Q: The target is a DUF952 domain-containing protein: MLIFKIFRRSEWDDFRRAGATAGAPVDLADGYIHFSTAAQVAETAAKHFTAESDLVLVAIDPDRAGPDLKWEPSRGEQLFPHLYRRLTLDDVVWDKSLPLGATGHIFPEGLW

The starting antibody Fv, numbered sequentially along each chain, is: VH: QVQLQESGPGLVKPSETLSLTCTVSGFSLTGYVLHWVRQAPGKGLEWLGVINLKMGTFYNTPFTSRLTISVDTSKNQFSLKLSSVTAADTAVYYCARQEKPGIDHWGQGTLVTVSS VL: EIVLTQSPDFQSVTPKEKVTITCRASQSVLSYVHWYQQKPDQSPKLLIKHASTLESGIPSRFSGSGSGTDFTLTINSLEAEDAATYYCQQSESLPSTFGQGTKLEIK

Folding the sequences together gives this model.
């Protein structure tokens, strides 16, 4: 079961160029990279990326993330995956465009 | 038992580099977001920047060309250097730590005066 | 940069009264607002984190509420030792920012 991070195109391009990233500015401010499960990611897109286009959905395998991945409360009572280190290209399972449709972002099939 | 203590010169001449060190005890620097914040006399708090050893640094926009924050884990210290100072940089400087969102421990602060 | 505007800038208050201080963000910061107390000649002290969570060791007369853009710090029964300046801070976005401060004095 994979976990997901939404990148703005420029953040993704910088990550690919550098080989590693601290995530978005909020991730560095908080001290960890925020991820979402398949059940959480649509709400993440709606709340944090409202009406934004040119996004990239990036998947990682939580079972390969190591001890720096922790499951902690963030919004409400749900646990969210938080990565207490930089993300590297070796962590990435796949990346896909996350286009904006009429009623919100259009997610790839098979996230479940 | 968590403590942070700022140290450095209290007087710095204009155009020179302000250099401060924060010595910590009671925690490991590796696990925390480490902050520098300042307060000009009679004014509010101004956030300068952060360092996290696993995640990197970020400096507030007005300071990006003049500010360096660094860590020396062997001495349990992290430091601030601010180049090309003017009287506008006169302030009390605080080092601080953060485990989760919210700055949970602050040093006592040190006044730095920029004057000829 | 997210601007935090506190209200009021200054308030003179009577002991045992309820005091409300507000913090308004120029854009949503979700619940990533924190409140600090700073007594004269002292460092800031964290009171409330993540909008509403009381920091360990802080008296229960302090509480926080809000989300999005509007946040409130409440002191339910003011004590003389609460005379201080109060700051809100947002950590949703970098650079992190502080409100301009609210000074409380005792009548």
């Amino acid at each position: 079961m994979l976990i997901f991070k939404i990148f703005r195109r420029s953040e993704w391009d910088d990550f690919r160029r550098a080989g590693a990233t601290a995530g978005a500015p909020v991730d560095l401010a908080d001290g960890y990279i925020h991820f979402s499960t398949a059940a959480q990611v649509a709400e993440t897109a709606a709340k944090h990326f409202t009406a934004e286009s040119d996004l990239v959905l990036v998947a990682i395998d939580p079972d390969r993330a190591g001890p720096d991945l922790k499951w902690e409360p963030s919004r409400g009572e749900q646990l969210f995956p938080h990565l207490y280190r930089r993300l590297t290209l070796d962590d990435v399972v796949w990346d896909k465009s996350l286009p904006l449709g009429a009623t919100g972002h259009i997610f790839p099939e098979g996230l479940w | 038992q968590v403590q942070l203590q700022e140290s450095g010169p209290g007087l710095v001449k204009p155009s020179e580099t302000l250099s401060l060190t924060c010595t910590v005890s009671g925690f490991s620097l590796t696990g925390y977001v480490l902050h520098w914040v300042r307060q000009a006399p009679g004014k509010g708090l101004e956030w300068l920047g952060v360092i996290n050893l696993k995640m990197g640094t970020f400096y507030n926009t007005p300071f990006t060309s003049r500010l360096t924050i660094s860590v020396d884990t062997s001495k349990n210290q992290f430091s601030l250097k601010l180049s090309s100072v003017t009287a506008a940089d006169t302030a009390v400087y605080y080092c601080a730590r953060q485990e989760k969102p919210g700055i949970d421990h602050w040093g006592q602060g040190t006044l730095v005066t920029v004057s000829s | 940069e997210i601007v935090l505007t506190q209200s009021p800038d200054f308030q003179s208050v009577t002991p045992k009264e309820k005091v409300t201080i507000t913090c308004r963000a120029s854009q949503s910061v979700l619940s990533y607002v924190h409140w600090y107390q700073q007594k004269p000649d002292q460092s800031p002290k964290l009171l409330i984190k993540h909008a509403s969570t009381l920091e360990s060791g802080i008296p229960s007369r302090f509480s926080g509420s809000g989300s999005g853009t509007d946040f409130t710090l409440t002191i339910n029964s003011l004590e003389a030792e609460d005379a201080a300046t109060y700051y809100c801070q947002q950590s949703e976005s970098l650079p992190s920012t502080f409100g301009q401060g609210t000074k409380l004095e005792i009548k």

A: Every structure and binding outcome here is computed rather than measured.

Q: How would you tag the predicted binding of the light E92Y variant: better, worse or tie?

A: Better. In CDR-L3, light Glu92 only grazes target Val26 and His48, whereas tyrosine rests against Val26. An aromatic ring probably suits that nonpolar side chain better than a carboxylate does. Elsewhere, heavy Lys54 gains contact with target Arg85 and a backbone hydrogen bond with target Arg86, and light His50 meets target Arg75. The replacement is kept.

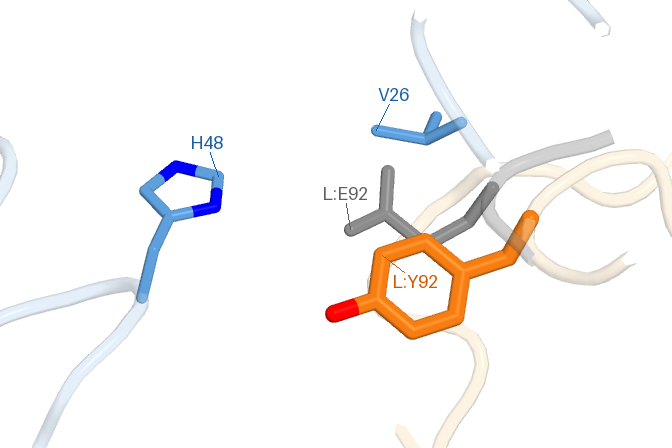
Light E92Y is shown near target Val26 and His48, with the old side chain gray, the new one orange and the target's residues blue. Throughout, dashed lines are the polar contacts of just the one model drawn; the text counts only contacts that most of the models share.

Q: Would light S31T/S91G/L94W be expected to hurt the binder's grip on the target?

A: Yes, it would greatly weaken predicted binding. Beforehand, light Ser31 in CDR-L1 brushes target Arg75. In CDR-L3, light Ser91 brushes target Val26, Ala29 and Asp30, and light Leu94 lies against target Leu28 and Ala29. The variant cannot be placed reliably, so its contacts are unknown. Tryptophan may be too bulky, or glycine may loosen the loop, but no single replacement can be blamed. All three are dropped.

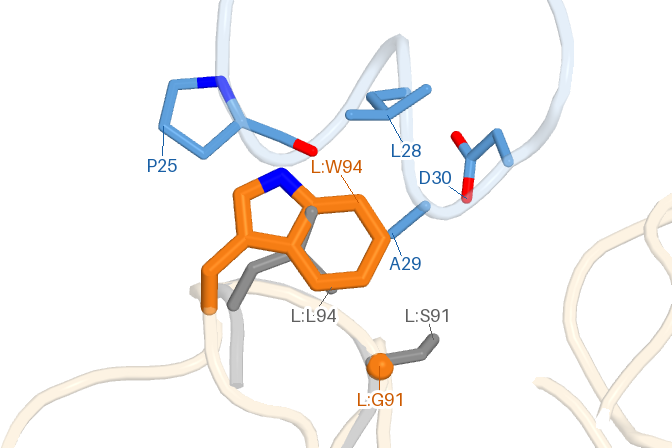
Light L94W and S91G are laid onto the earlier design's pose, beside target Pro25, Leu28, Ala29 and Asp30.

Q: Does light L30D bring about stronger predicted binding than the best design so far?

A: No, the two are about level. Light Leu30 in CDR-L1 leans on target His48, and aspartate keeps that contact while adding a hydrogen bond to it. The cost of drawing a charged group out of water may cancel the benefit. Leucine stays.

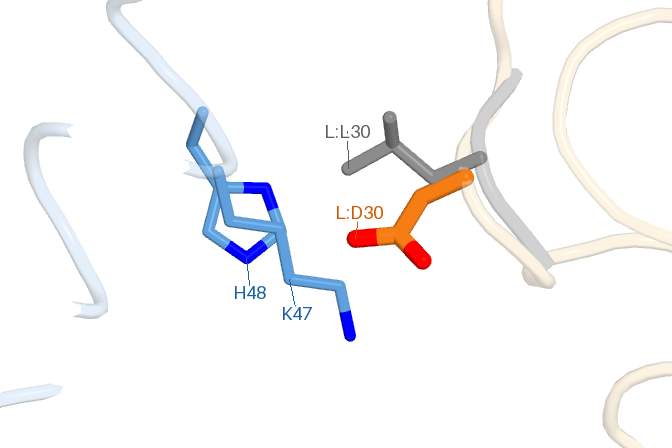
Light L30D is shown with target Lys47 and His48.

Q: Would heavy M55H strengthen the modelled grip?

A: No, it weakens it severely. Heavy Met55 in CDR-H2 nestles among target Ala22, Asp27, Leu28, Gly31, Tyr32, Ile33 and Arg85, and its backbone hydrogen-bonds to target Arg86. The histidine variant yields no trustworthy arrangement of the complex. A flexible, nonpolar chain probably fits this pocket in a way that a rigid, polar ring cannot. Methionine is retained.

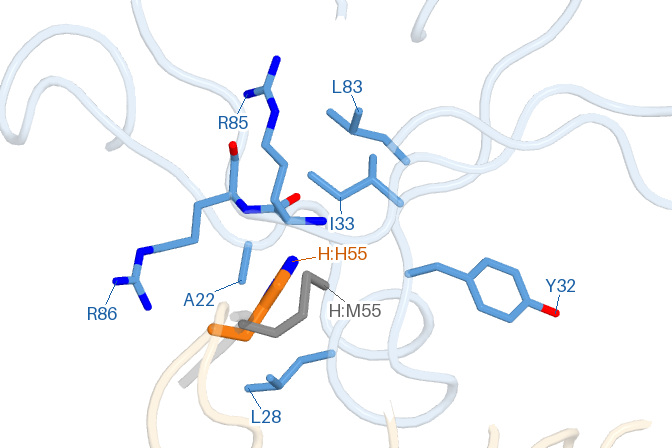
Heavy M55H is overlaid on the earlier design's pose, among target Ala22, Leu28, Tyr32, Ile33, Leu83, Arg85 and Arg86.

Q: True or false: heavy G31D is predicted to make the antibody a weaker binder.

A: False, it is predicted to become a stronger one. Neither glycine nor aspartate at this CDR-H1 position has a lasting contact with the target. Light Tyr92 gains a backbone hydrogen bond with target Val26, but the local contacts do not explain the improvement. Heavy Asp31 joins light Tyr92 in the best design so far.

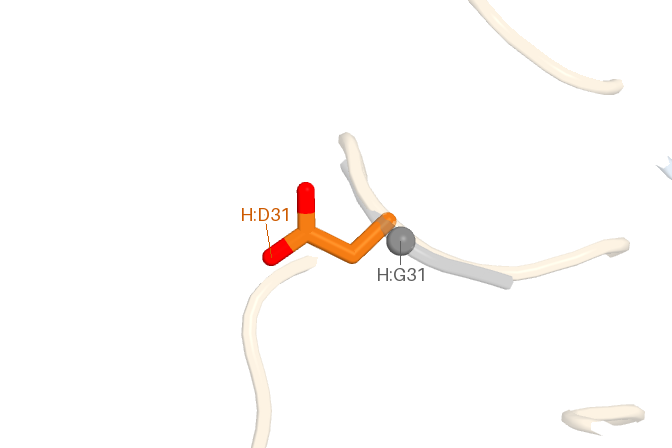
Heavy G31D is shown with no target residue near enough to draw.

Q: Is the antibody expected to bind better with light L94F?

A: No, worse. Light Leu94 contacts target Pro25, Leu28 and Ala29, all in a helix, and phenylalanine keeps only Leu28 and Ala29. Heavy Gln98 gains a hydrogen bond to the backbone of target Asp30, but light Tyr92 loses its backbone bond with target Val26, and heavy Met55 loses target Asp27. The ring may shift the fit along the helix without offering a polar contact of its own. Leucine stays.

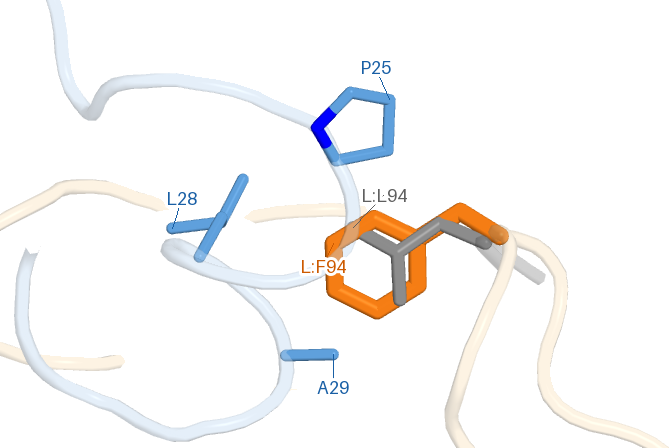
Light L94F is shown against target Pro25, Leu28 and Ala29.

Q: Better, worse or tie: what is the prediction for heavy V33L?

A: Worse, by a wide margin. Heavy Val33 in CDR-H1 only skims target Ala29, Asp30 and Gly31. With leucine, there is no dependable model of the bound pair. The longer side chain may crowd this stretch of the target, and the variant is set aside.

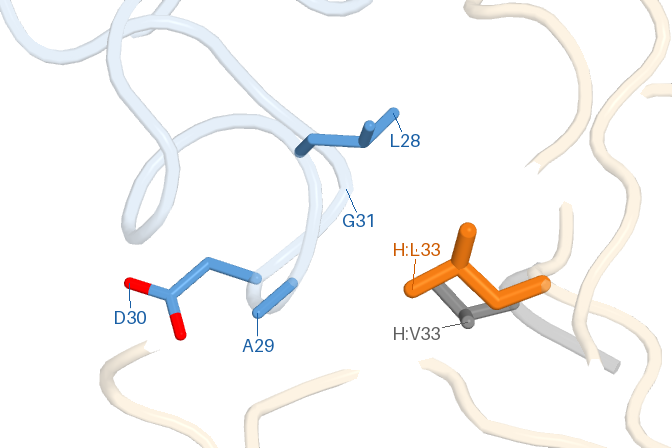
Heavy V33L is shown near target Leu28, Ala29, Asp30 and Gly31.

Q: Would heavy V33L together with light Y32R/L94Y hurt the predicted grip?

A: No, it would improve it. In CDR-L1, light Tyr32 simply rests on target Val26. Arginine preserves that contact and adds a salt bridge with target Asp30 and a hydrogen bond to target His34. Heavy Leu33 presses on target Gly31, which valine only skims, and light Tyr94 holds target Leu28 and Ala29 but gives up Pro25. Heavy Met55 loses target Asp27 and Ile33, and light Leu30 loses target His48.

The new charge pair is a plausible contributor, though this trial cannot divide the credit. All three replacements are carried forward, including one that does badly alone.

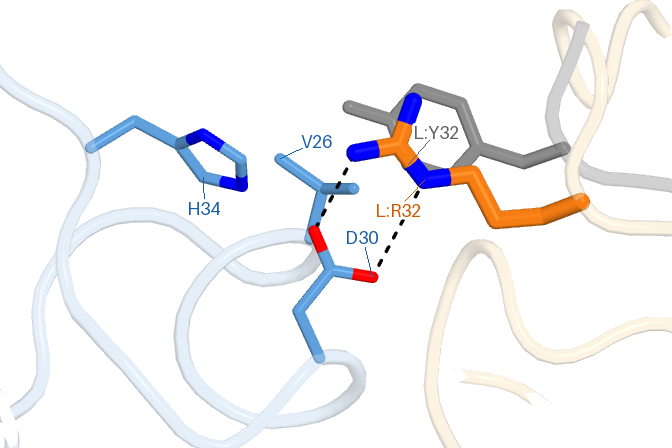
Light Y32R is shown with target Val26, Asp30 and His34.

Q: Does light S91Q give stronger computed binding than the best design so far?

A: No, computed binding weakens sharply. Like serine, glutamine makes only glancing contact with target Ala29 and Asp30. Light Tyr94 gains a hydrogen bond to the backbone of target Leu28, but heavy Met55 loses contact with that residue. Heavy Lys54 and Gln98 also lose their bonds to the backbones of target Arg86 and Ala29, respectively. A long polar side chain without a partner may unsettle the wider interface. Serine remains.

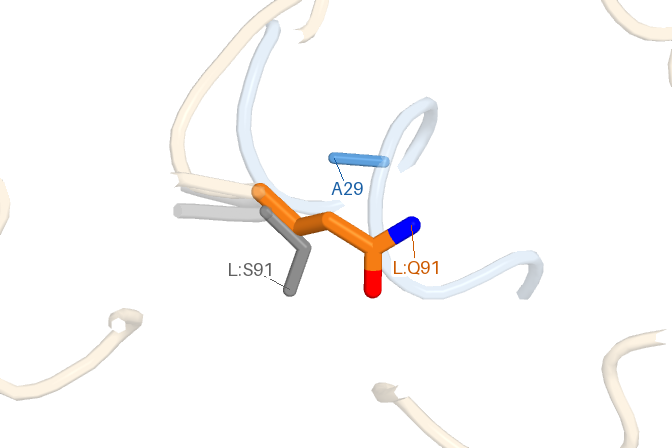
Light S91Q is shown beside target Ala29.

Q: Would light R32N be expected to strengthen the hold on the target?

A: No, the predicted hold is far weaker. Asparagine hydrogen-bonds to target Asp30, but arginine's salt bridge is gone, along with its contacts to target Val26 and His34. Light Tyr92 regains its backbone bond with target Val26, which is evidently not enough. The position appears to benefit from both reach and positive charge, and arginine stays.

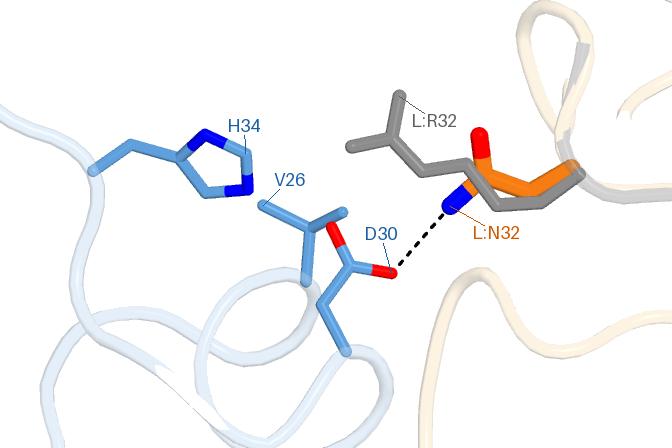
Light R32N is shown near target Val26, Asp30 and His34.

Q: True or false: heavy L33F with light Y92H/Y94W makes a weaker binder in the predictions.

A: True, much weaker. Heavy Phe33 contacts target Gly31 as leucine does. Light His92 gives up tyrosine's packing against target Val26 and merely grazes Pro25 and Ala29, while light Trp94 keeps target Leu28 but loses Ala29. New contacts form between heavy Lys54 and target Asp68, heavy Phe58 and target Leu28, and light Arg32 and target Ala29. However, heavy Met55 loses target Leu28 and Gly31, and heavy Gln98 loses its bond to target Ala29. Added bulk may displace the antibody, but the individual effects cannot be separated. None is kept.

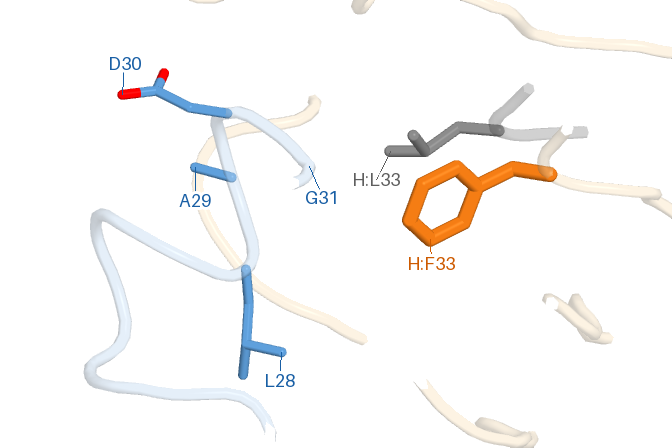
Heavy L33F is shown with target Leu28, Ala29, Asp30 and Gly31.

Q: Is modelled binding better with light Y94L?

A: No, worse. Both side chains lie against target Leu28 and Ala29. With leucine, heavy Phe58 gains contact with target Leu28, but light Arg32 loses its bond to target His34 and light Tyr92 slips off target Val26. Tyrosine may help seat the neighbouring light-chain contacts, and it stays. Since phenylalanine falls behind leucine in an earlier trial, the hydroxyl may matter, although the surrounding residues differ between those comparisons.

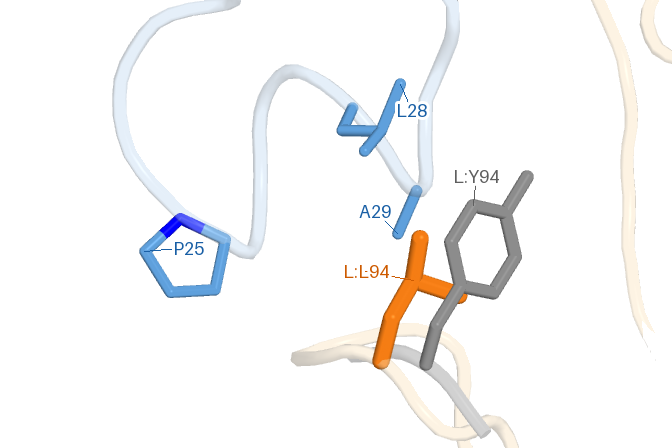
Light Y94L is shown beside target Pro25, Leu28 and Ala29.

Q: Which tag fits the prediction for heavy L33S: better, worse or tie?

A: Better. Leucine presses on target Gly31, whereas serine hardly reaches it. Heavy Lys54 now packs against target Asp68, heavy Met55 recovers target Ile33, and heavy Gln98 bonds to the backbone of target Asp30, though light Arg32 loses its bond to target His34. A small residue probably lets the heavy-chain loops settle closer, which fits the poor showing of heavy V33L alone. Serine is carried forward.

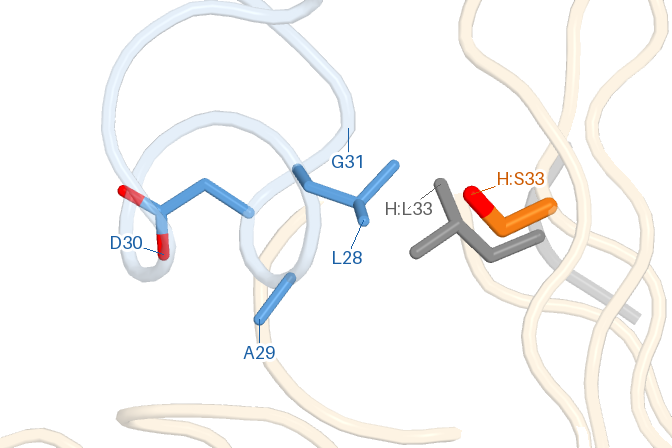
Heavy L33S is shown near target Leu28, Ala29, Asp30 and Gly31.

Q: Would heavy E99D hurt the binder's grip?

A: No, binding is predicted to hold steady. Heavy Glu99 in CDR-H3 has only marginal contact with target Asp30 and Tyr84, and aspartate just brushes Asp30. Shortening a side chain that does so little at the interface, while keeping its charge, seems to matter little. Glutamate remains.

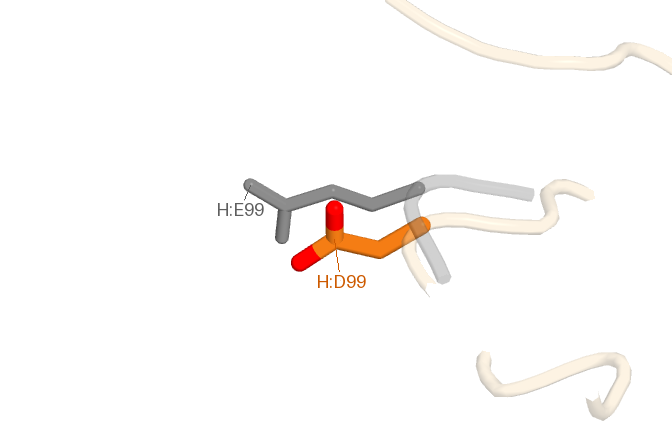
Heavy E99D is shown with no target residue close enough to include.

Q: Does heavy K100R/P101H with light S91I bring stronger predicted binding than the best design so far?

A: No, it roughly matches it. In CDR-H3, heavy Lys100 forms a salt bridge with target Glu72 and a hydrogen bond to target Tyr84. Arginine keeps the bridge and lies against Glu72, but lacks the Tyr84 bond. Heavy Pro101 rests on target Asp30, whereas histidine only skims Asp30 and Tyr32 of the target. Light Ile91 meets target Ala29 more fully than serine does, and heavy Gln98 loses its bond to target Asp30. Gains and losses may cancel, and the set is not adopted.

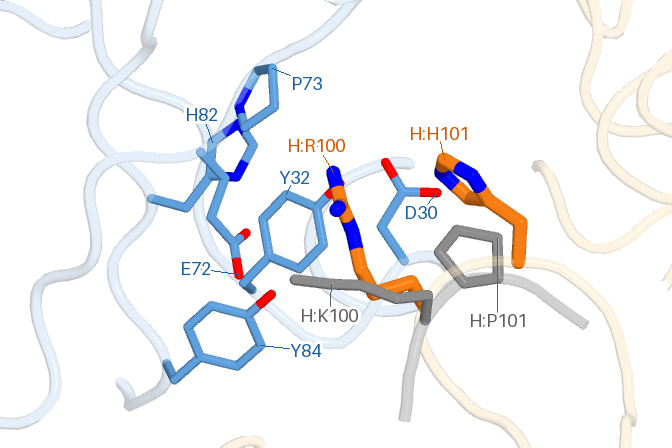
Heavy K100R/P101H is shown with target Asp30, Tyr32, Glu72, Pro73, His82 and Tyr84.

Q: Would heavy K100I strengthen the computed grip?

A: No, it weakens it. Isoleucine can make neither the salt bridge with target Glu72 nor the hydrogen bond to target Tyr84, and it only grazes target Asp30, Tyr32 and Tyr84. Heavy Pro101 gains contact with target Tyr32, apparently too little to compensate. Together with the arginine variant, this suggests that positive charge matters here. Lysine stays.

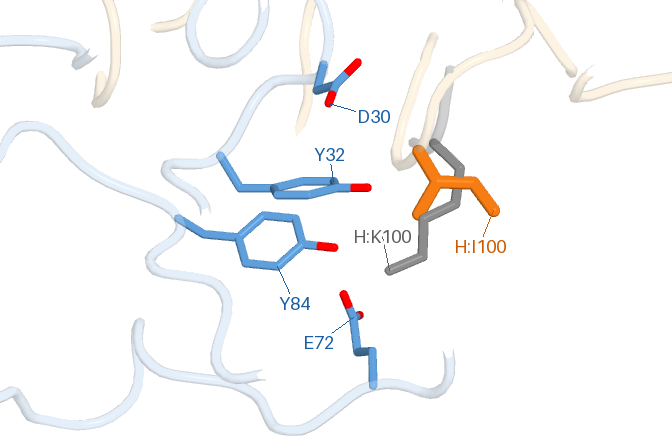
Heavy K100I is shown among target Asp30, Tyr32, Glu72 and Tyr84.

Q: True or false: heavy D31N weakens predicted binding.

A: False; it barely shifts. Neither aspartate nor asparagine holds a stable contact with the target. Negative charge is therefore unlikely to be the reason aspartate outperforms glycine, and the contacts offer no other explanation. Aspartate is retained.

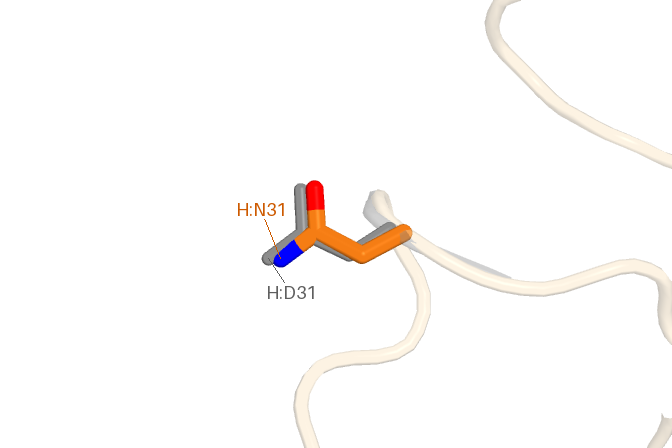
Heavy D31N is shown without target residues, as none lies close enough.

Q: Which design is best overall?

A: The one carrying heavy G31D/V33S and light Y32R/E92Y/L94Y. It is predicted to bind far better than the start, and its interface is modelled with confidence.

Its sequence is: VH: QVQLQESGPGLVKPSETLSLTCTVSGFSLTDYSLHWVRQAPGKGLEWLGVINLKMGTFYNTPFTSRLTISVDTSKNQFSLKLSSVTAADTAVYYCARQEKPGIDHWGQGTLVTVSS VL: EIVLTQSPDFQSVTPKEKVTITCRASQSVLSRVHWYQQKPDQSPKLLIKHASTLESGIPSRFSGSGSGTDFTLTINSLEAEDAATYYCQQSYSYPSTFGQGTKLEIK

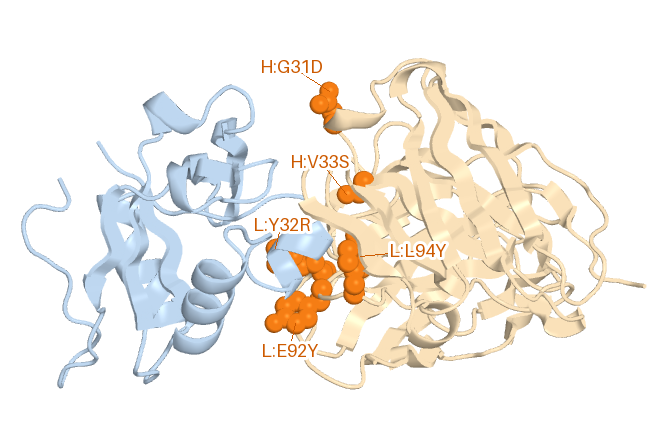
The whole final complex is shown with the target pale blue, the binder pale orange and the side chains that differ from the start as orange spheres.

Q: What does this target want from a binder?

A: The predictions favor a flexible, nonpolar methionine at heavy 55, in the pocket around target Leu28, Tyr32 and Arg85. They also favor positive side chains facing the target's acids: heavy Lys54 at Asp68, heavy Lys100 at Glu72 and light Arg32 at Asp30. Along the target helix, light Tyr92 covers Val26, and light Tyr94 covers Leu28 and Ala29 while hydrogen-bonding to the Ala29 backbone. Heavy Gln98 bonds to the backbone of the same helix, and heavy Pro101 rests on target Asp30.

A small serine is preferred at heavy 33, and aspartate or asparagine at heavy 31 despite the lack of direct contact. The predictions argue against histidine at heavy 55, bulk at heavy 33, glutamine at light 91, phenylalanine at light 94, and losing the positive charge at light 32 or heavy 100. Tryptophan at light 94 is also suspect, though it appears only alongside other replacements.